The target, a GLPGLI family protein: MKKQIPFLLFLVFIQFQSLQAQQETAQQVLEKAIAYHDPNGNWGGLKTTFKVTMTTPERPERVSTIQVDFPKQVFNLTVKQAENTSHFKITNDGCDITLNGSAEFSEEDKEKMRLTCERGNFMKDYYTYLYGLPMKLNDPGTQLNPKVQKKTFKGKEYLVLNVTYDAEVGTDEWYFYFDPSTYAMEVYQFYHDESKNDGEYILLEGIEEINGIKMPKTRAWYVNKDNKYLGTDTLDKI

The starting binder, a nanobody: QVQLQESGGGLVQPGGSLRLSCAASGTSFGIFDMGWYRQAPGKERELVASIYLMGLAEYAESVEGRFTISRDNVKNTLYLQMNSLKPEDTAMYYCRDESSYSWGQGTQVTVSS

The two are predicted to dock like this:
Amino acid sequence: MKKQIPFLLFLVFIQFQSLQAQQETAQQVLEKAIAYHDPNGNWGGLKTTFKVTMTTPERPERVSTIQVDFPKQVFNLTVKQAENTSHFKITNDGCDITLNGSAEFSEEDKEKMRLTCERGNFMKDYYTYLYGLPMKLNDPGTQLNPKVQKKTFKGKEYLVLNVTYDAEVGTDEWYFYFDPSTYAMEVYQFYHDESKNDGEYILLEGIEEINGIKMPKTRAWYVNKDNKYLGTDTLDKI
Amino acid sequence: QVQLQESGGGLVQPGGSLRLSCAASGTSFGIFDMGWYRQAPGKERELVASIYLMGLAEYAESVEGRFTISRDNVKNTLYLQMNSLKPEDTAMYYCRDESSYSWGQGTQVTVSS
């Protein structure tokens, strides 16, 4: 009598493989990445203080203390560099700036250190965007390519999301790299013109947990064309 | 000490284009902010454009849509592409490293018929 065991095992194996063949959408990958980084949804109501130390081998470090209160729409930035401490307070009602504790500073110091509300607002937008990724990828005006890419980068395989923004925001092409098992965000990469390999990539390592949010601890910047190291931002909770 | 050298200025007709360059010597731009400023005769120096990490850029309203700031960290060079030039764009143009607060020497741009 013929044995039928191989045929039955083959049918079961086919059923398992067809269930595992379903592809994740870009939105599903993003949702899992946000669940990894912000499992309690705390970003939108964040009230906290954190420190960012920017270092390169060739320049004095810059130490920034960032305080956000998103429910009250308050942003405070204190920047220590060399002998100077500047402070920017941004609210819905305007902007207040001090240099070394004084709201009165010379035109030379204003130009030298760009002590303007325009710069304060730019830095607010910069820090709240950069440190709010990947949660900020759900913001209005974000264009998420529905196709998930799989790329090997620096010897590791990633799930990669392609993101663009409304033209008035910017024209750069963005790629966000996620660990395929944990959905941790590990690389940002952008191109000014992808055909020229313009732009930079940022390696994200370590975790600082701030208000239950898993934020990358270090952000190391490199040039796309030749992998030139540019510098590192280091995040510390206070 | 960071040293910055601007080039690419000159005389151009209205509606023309120029590309300014700013080269750093002795160090790299790294991840620091950079800016282009200008000073017209008898006027205060004003910000024209700034570039931040991730290629984020801001422009003065008077140049938005006509000027583009960019940088090449391989060449250690900041650029300002100036299109559709107008007589009111006539100025000395300076680049600046916002981390060291260093200025370049300036390059003259003159737009006249």

Residues are numbered sequentially along each chain, not by an antibody scheme. Every structure and binding outcome here comes from prediction, and none has been measured.

The target's site has a hydrophobic region formed by helix residues F122, Y126 and L130 and strand residues M54, W174 and W221. It also includes a loop carrying P57, E58 and R59, and further charged residues such as R62, K112, R114 and R119. At the start, the binder's CDR2 lies against the hydrophobic region, CDR1 reaches both that region and the loop, and CDR3 meets target R59 and the stretch from E111 to R114. Each trial is compared with the baseline, the best design so far.

Trial 1 changes L to V at position 53, in the binder's CDR2, and predicted binding is about the same. Leucine touches target Y126 and W221, while the shorter valine reaches only W221. The contact with Y126 therefore seems to contribute little here, and the starting design remains the baseline.

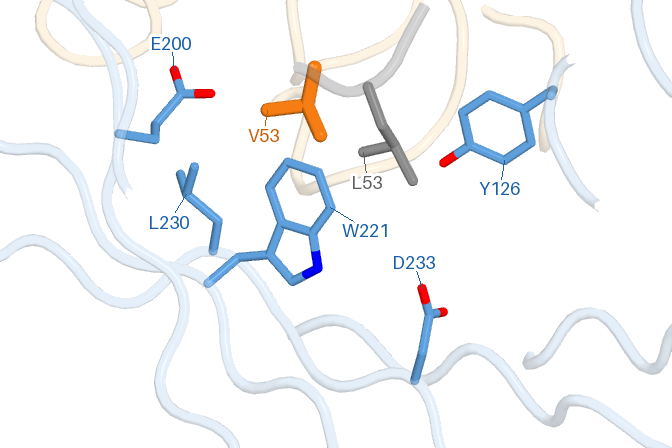
L to V at position 53 near target Y126 and W221, with the old side chain in gray, the new one in orange and target residues in blue. Only one of the repeated predictions is pictured each time, with dashes for its possible hydrogen bonds; the discussion ignores those that don't recur across predictions.

Trial 2 changes F to Y at position 29 in CDR1 and M to F at position 54 in CDR2, and the design is predicted to bind far more tightly. Binder F29 only grazes target R59, whereas tyrosine rests against target P57 and E58. At binder position 54, phenylalanine keeps target L130 and W221 and trades W174 and F190 for Y126 and I202. Binder G30 also gains a backbone hydrogen bond to target R59, and binder D33 a salt bridge to target R62. A better-seated CDR1 may explain the gain, but neither change is tested alone. Both enter the baseline.

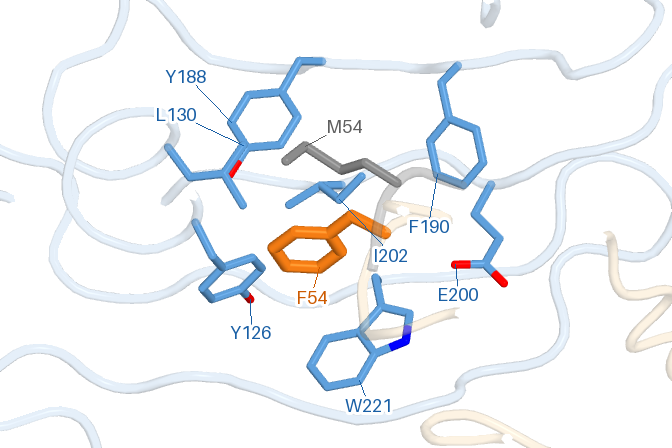
M to F at position 54, among target Y126, L130, F190, I202 and W221.

Trial 3 changes L to F at position 56 in CDR2, giving a design predicted to bind more tightly. The ring keeps leucine's contacts with target F122, Y126 and L130 and extends to Y129. A broader side chain probably covers more of this aromatic helix face. The change is carried forward.

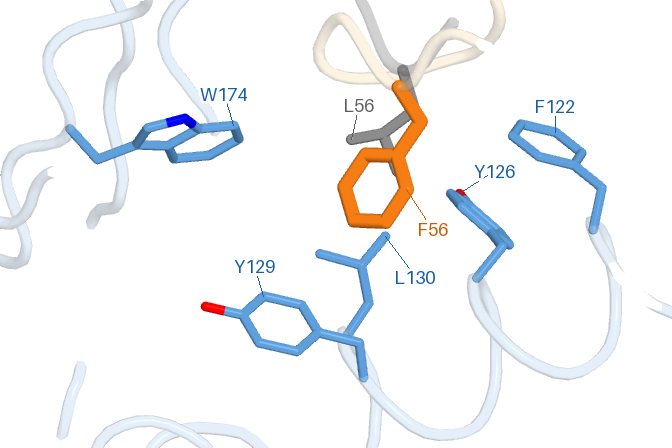
L to F at position 56, beside target F122, Y126, Y129 and L130.

Trial 4 combines L to R at position 53, F to A at position 54 and, in CDR3, S to T at position 100. The result is predicted to bind more tightly. Arginine retains target Y126 and W221, adds target M54, and forms a hydrogen bond to target T56 and a salt bridge to D233. Its hydrocarbon stem and charged tip suit such a mixed surface. Alanine touches just target W174 and W221, giving up much of the ring's reach, and threonine only brushes target R59. Arginine is a plausible source of the gain, though it is not isolated. All three changes join the baseline.

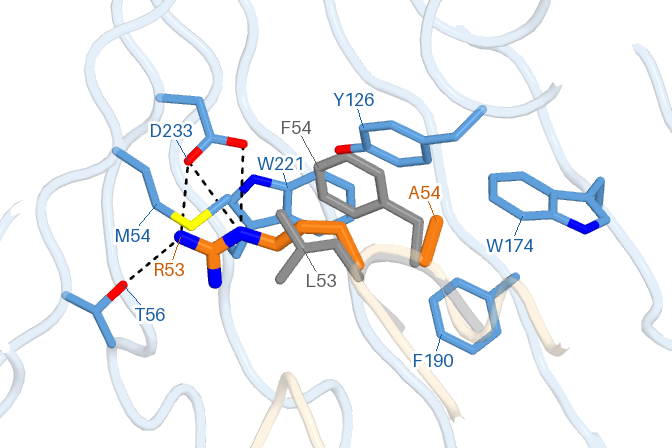
L to R at position 53 and F to A at position 54, with target M54, T56, Y126, W174, W221 and D233.

Trial 5 changes T to W at position 27 in CDR1 and D to E at position 97 in CDR3, and this variant is predicted to bind more weakly. Threonine's hydrogen bonds to target E58 and R59 give way to a glancing contact with E58. Glutamate, despite having aspartate's charge, loses the salt bridge to target R59. This loop appears to need precisely placed polar groups. Neither change is kept.

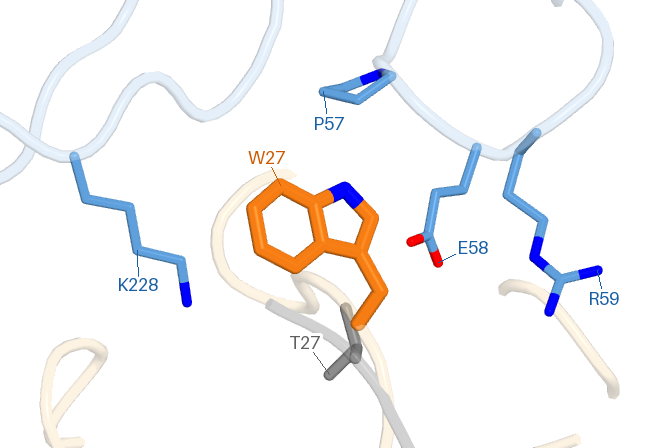
T to W at position 27, near target P57, E58, R59 and K228.

Trial 6 makes three CDR3 changes: E to H at position 98, T to V at position 100 and Y to F at position 101. Predicted binding is essentially unchanged. Histidine replaces the salt bridge to target R114 with a hydrogen bond and close packing, and valine stays peripheral. Phenylalanine keeps target K112 and adds Q81 and M113, while binder Y52 and R53 lose hydrogen bonds. Gains and losses may cancel, and the baseline stands.

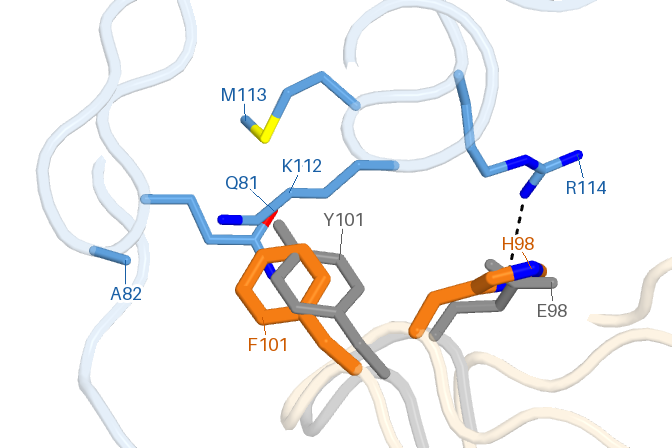
Y to F at position 101 and E to H at position 98, with target Q81, K112, M113 and R114.

Trial 7 changes Y to K at position 52 in CDR2, and the nanobody is predicted to bind more weakly. Tyrosine lies against target M54, F122, M123 and Y126 and hydrogen-bonds to R62. Lysine loses target M54 and that bond, and brings a positive charge close to R62. Repulsion and the missing ring are both likely costs, so tyrosine stays.

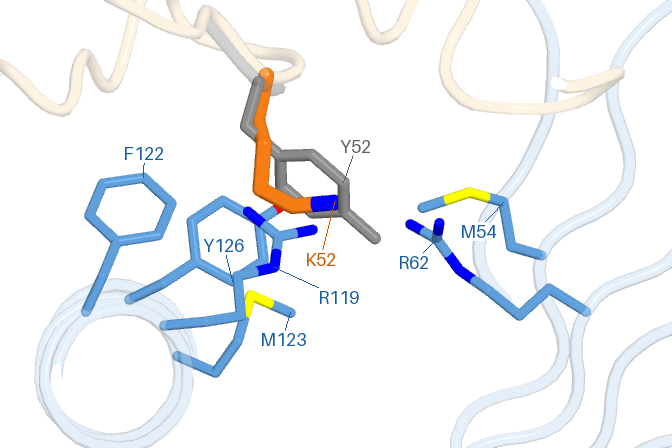
Y to K at position 52, among target M54, R62, F122, M123 and Y126.

Trial 8 changes Y to K at position 29, F to I at position 32 in CDR1, and T to N at position 100. The design is predicted to bind about as tightly as the baseline. Lysine meets target P57 and E58 as tyrosine does, suggesting that this contact needs no ring. Isoleucine keeps target T56 and exchanges target M54 for W221 and L230, while asparagine remains at the fringe. None of the changes is adopted.

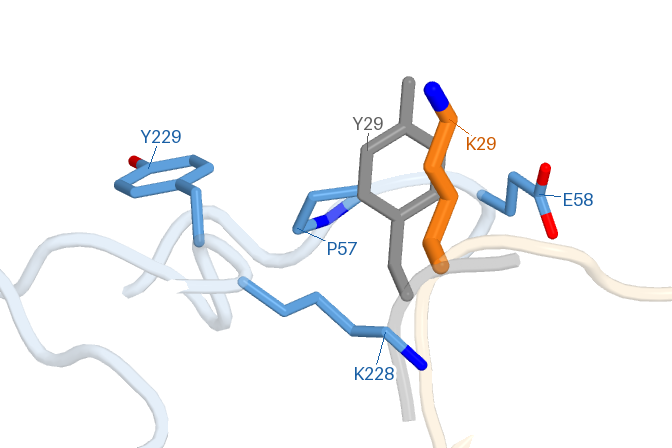
Y to K at position 29, near target P57, E58, K228 and Y229.

Trial 9 changes Y to F at position 52, and predicted binding holds level. Removing the hydroxyl removes the hydrogen bond to target R62, but the ring's other contacts survive. Read alongside trial 7, this suggests that the uncharged ring matters more than the bond. The baseline keeps tyrosine.

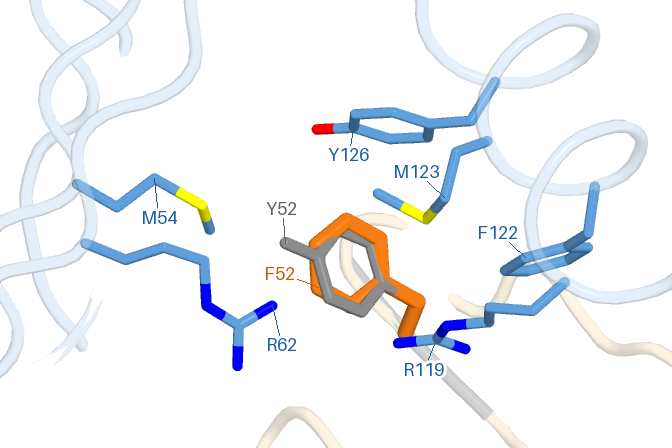
Y to F at position 52, with target M54, R62, F122, M123 and Y126.

Trial 10 brings together A to L at position 54, A to I at position 57 in CDR2, and Y to R at position 101. This design is predicted to bind far more weakly. Leucine keeps target W221 but swaps W174 for L130 and I202, and position 57 hardly engages the target either way. Arginine hydrogen-bonds to the backbone of target K112 but sits near its positive charge. Binder D33 also loses its salt bridge to target R119. Bulk at binder position 54 is accepted in trial 2, so any crowding would depend on context, perhaps the neighboring R53. The causes cannot be separated, and all three changes are dropped.

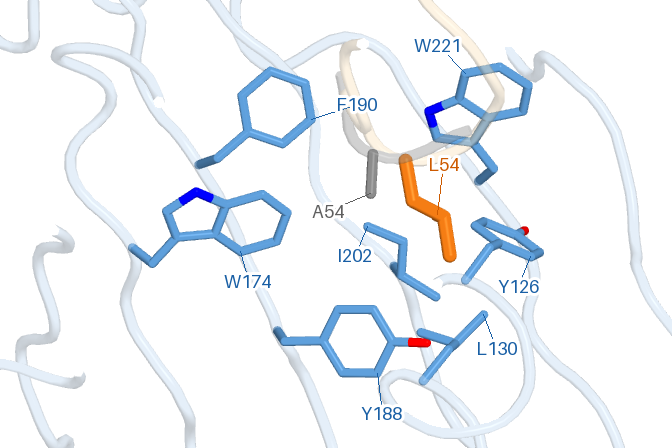
A to L at position 54, among target L130, W174, I202 and W221.

Trial 11 changes Y to F at position 29 and Y to H at position 52, and the variant is predicted to bind far more weakly. Binder position 29 leaves target P57 and E58, and the bonds that binder G30 and D33 gain in trial 2 disappear. Histidine keeps target F122 and hydrogen-bonds to R119, but loses target M54, M123, Y126 and R62. Both CDR1 and CDR2 seem less well seated, and the baseline is retained.

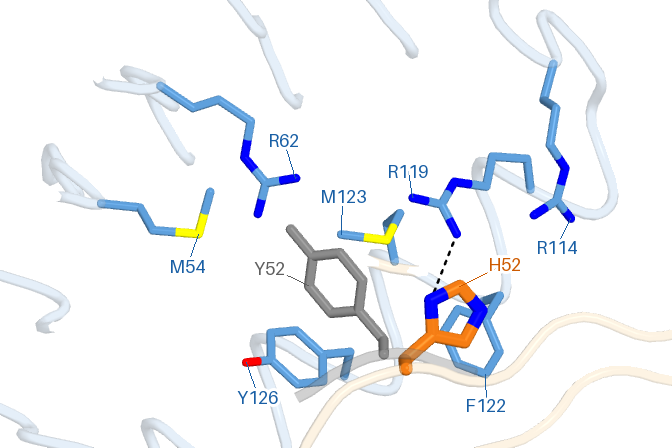
Y to H at position 52, near target M54, R62, R119, F122, M123 and Y126.

Trial 12 changes G to R at position 55 in CDR2, with no appreciable shift in predicted binding. Glycine scarcely reaches target F190, whereas arginine lies against it, forms a salt bridge to target D172 and hydrogen-bonds to H192. Binder R53 loses target M54, but the contacts do not clearly explain why the additions bring no benefit. Glycine stays.

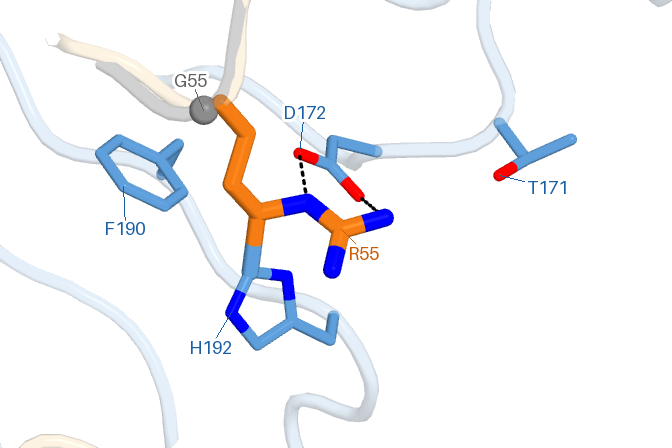
G to R at position 55, beside target T171, D172, F190 and H192.

Trial 13 pairs Y to F at position 52 with R to P at position 53, and the design is predicted to bind more weakly. Since the first change is neutral alone, proline is the likely cause. It keeps target Y126 and W221 but loses target M54, the hydrogen bond to T56 and the salt bridge to D233. Binder Y29 also comes away from the target loop. The pair is set aside.

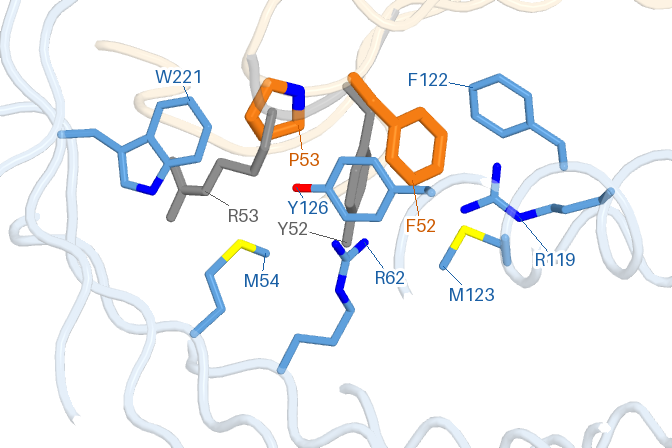
Y to F at position 52 and R to P at position 53, with target M54, R62, F122, Y126 and W221.

Trial 14 changes G to P at position 26 and Y to W at position 29 in CDR1, plus R to T at position 96 in CDR3. The result is predicted to bind far more weakly. Proline, like glycine, only skims target E58. Tryptophan lies on target R59 instead of P57 and E58, and binder G30 loses its backbone bond. Threonine lacks arginine's hydrogen bonds to the backbone of target E111 and K112. Losses in either CDR could be responsible, and nothing is carried forward.

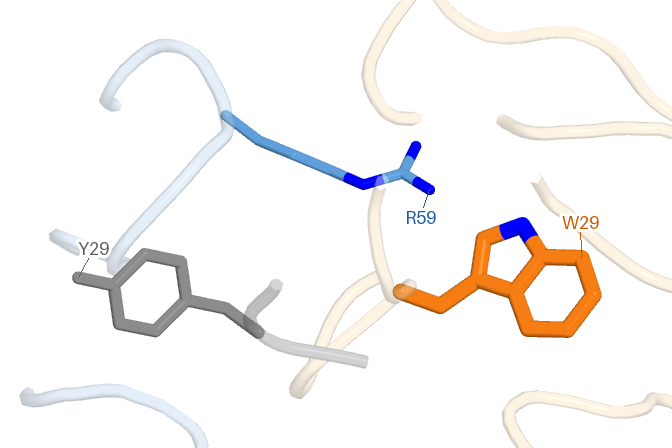
Y to W at position 29 near target R59, with the old binder superimposed on the new pose.

Trial 15 makes two CDR1 changes, G to E at position 26 and D to A at position 33, and this nanobody is predicted to bind far more weakly. Glutamate gains a salt bridge to target K228, but alanine gives up those to target R62 and R119, and binder Y29 loses target P57 and E58. Removing the acid from these arginines is the likeliest cost, though it is not tested alone. The baseline stands.

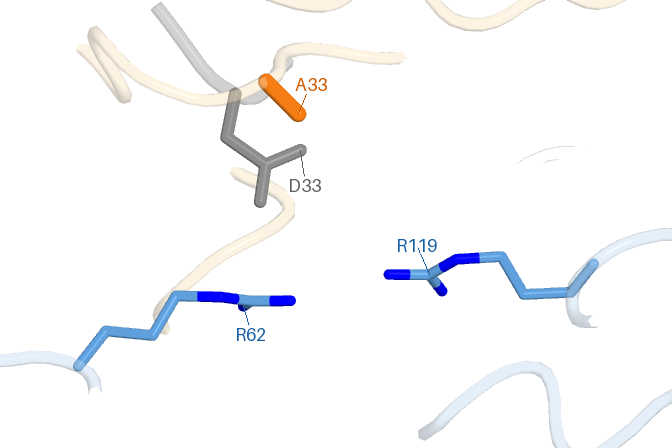
D to A at position 33, with target R62 and R119.

Trial 16 changes F to Y at position 32 and F to M at position 56, leaving predicted binding about the same. Tyrosine keeps target M54 and T56 and adds R59, while methionine holds target F122 and Y126 but loses Y129. The effects may offset each other, and neither change is kept.

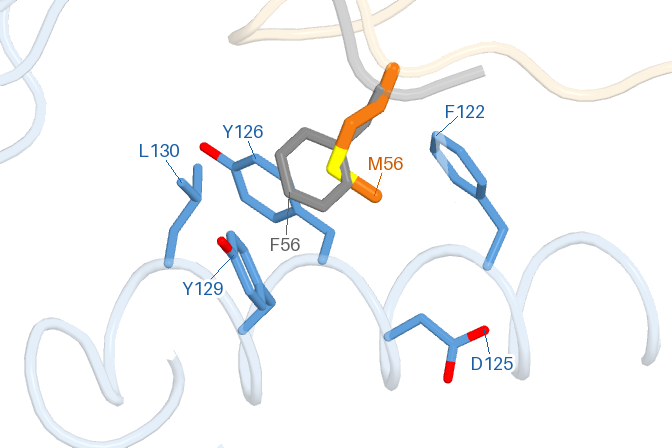
F to M at position 56, beside target F122, Y126, Y129 and L130.

The best design overall comes from trial 4 and is predicted to bind far more tightly than the start. Its net changes are F to Y at position 29, L to R at position 53, M to A at position 54, L to F at position 56 and S to T at position 100.

Its sequence: QVQLQESGGGLVQPGGSLRLSCAASGTSYGIFDMGWYRQAPGKERELVASIYRAGFAEYAESVEGRFTISRDNVKNTLYLQMNSLKPEDTAMYYCRDESTYSWGQGTQVTVSS

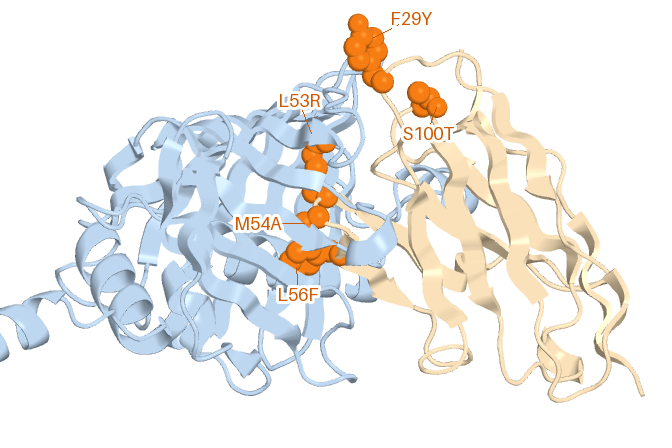
The whole final complex, with the target in pale blue, the binder in pale orange and side chains that differ from the start as orange spheres.

Against this target, the predictions favor a CDR2 that covers the hydrophobic region, with tyrosine or phenylalanine at binder position 52 and phenylalanine at 56. They favor arginine at 53, reaching target T56 and D233, in combination with alanine at 54. In CDR1, they favor aspartate at 33 facing target R62 and R119, and a residue at 29 that lies along target P57 and E58, as tyrosine and lysine do. Binder T27, R96 and D97 seem worth preserving for their polar bonds, although that evidence comes from combined changes. Binder positions 32, 55, 98 and 100 appear more tolerant.

The predictions disfavor lysine at binder position 52, beside target R62, and probably proline at 53. Histidine at 52, leucine at 54, arginine at 101 and phenylalanine or tryptophan at 29 also warrant caution, though none is tested alone. Added contacts do not by themselves improve predicted binding, and the favored design keeps its hydrophobic packing and the surrounding polar bonds in place together.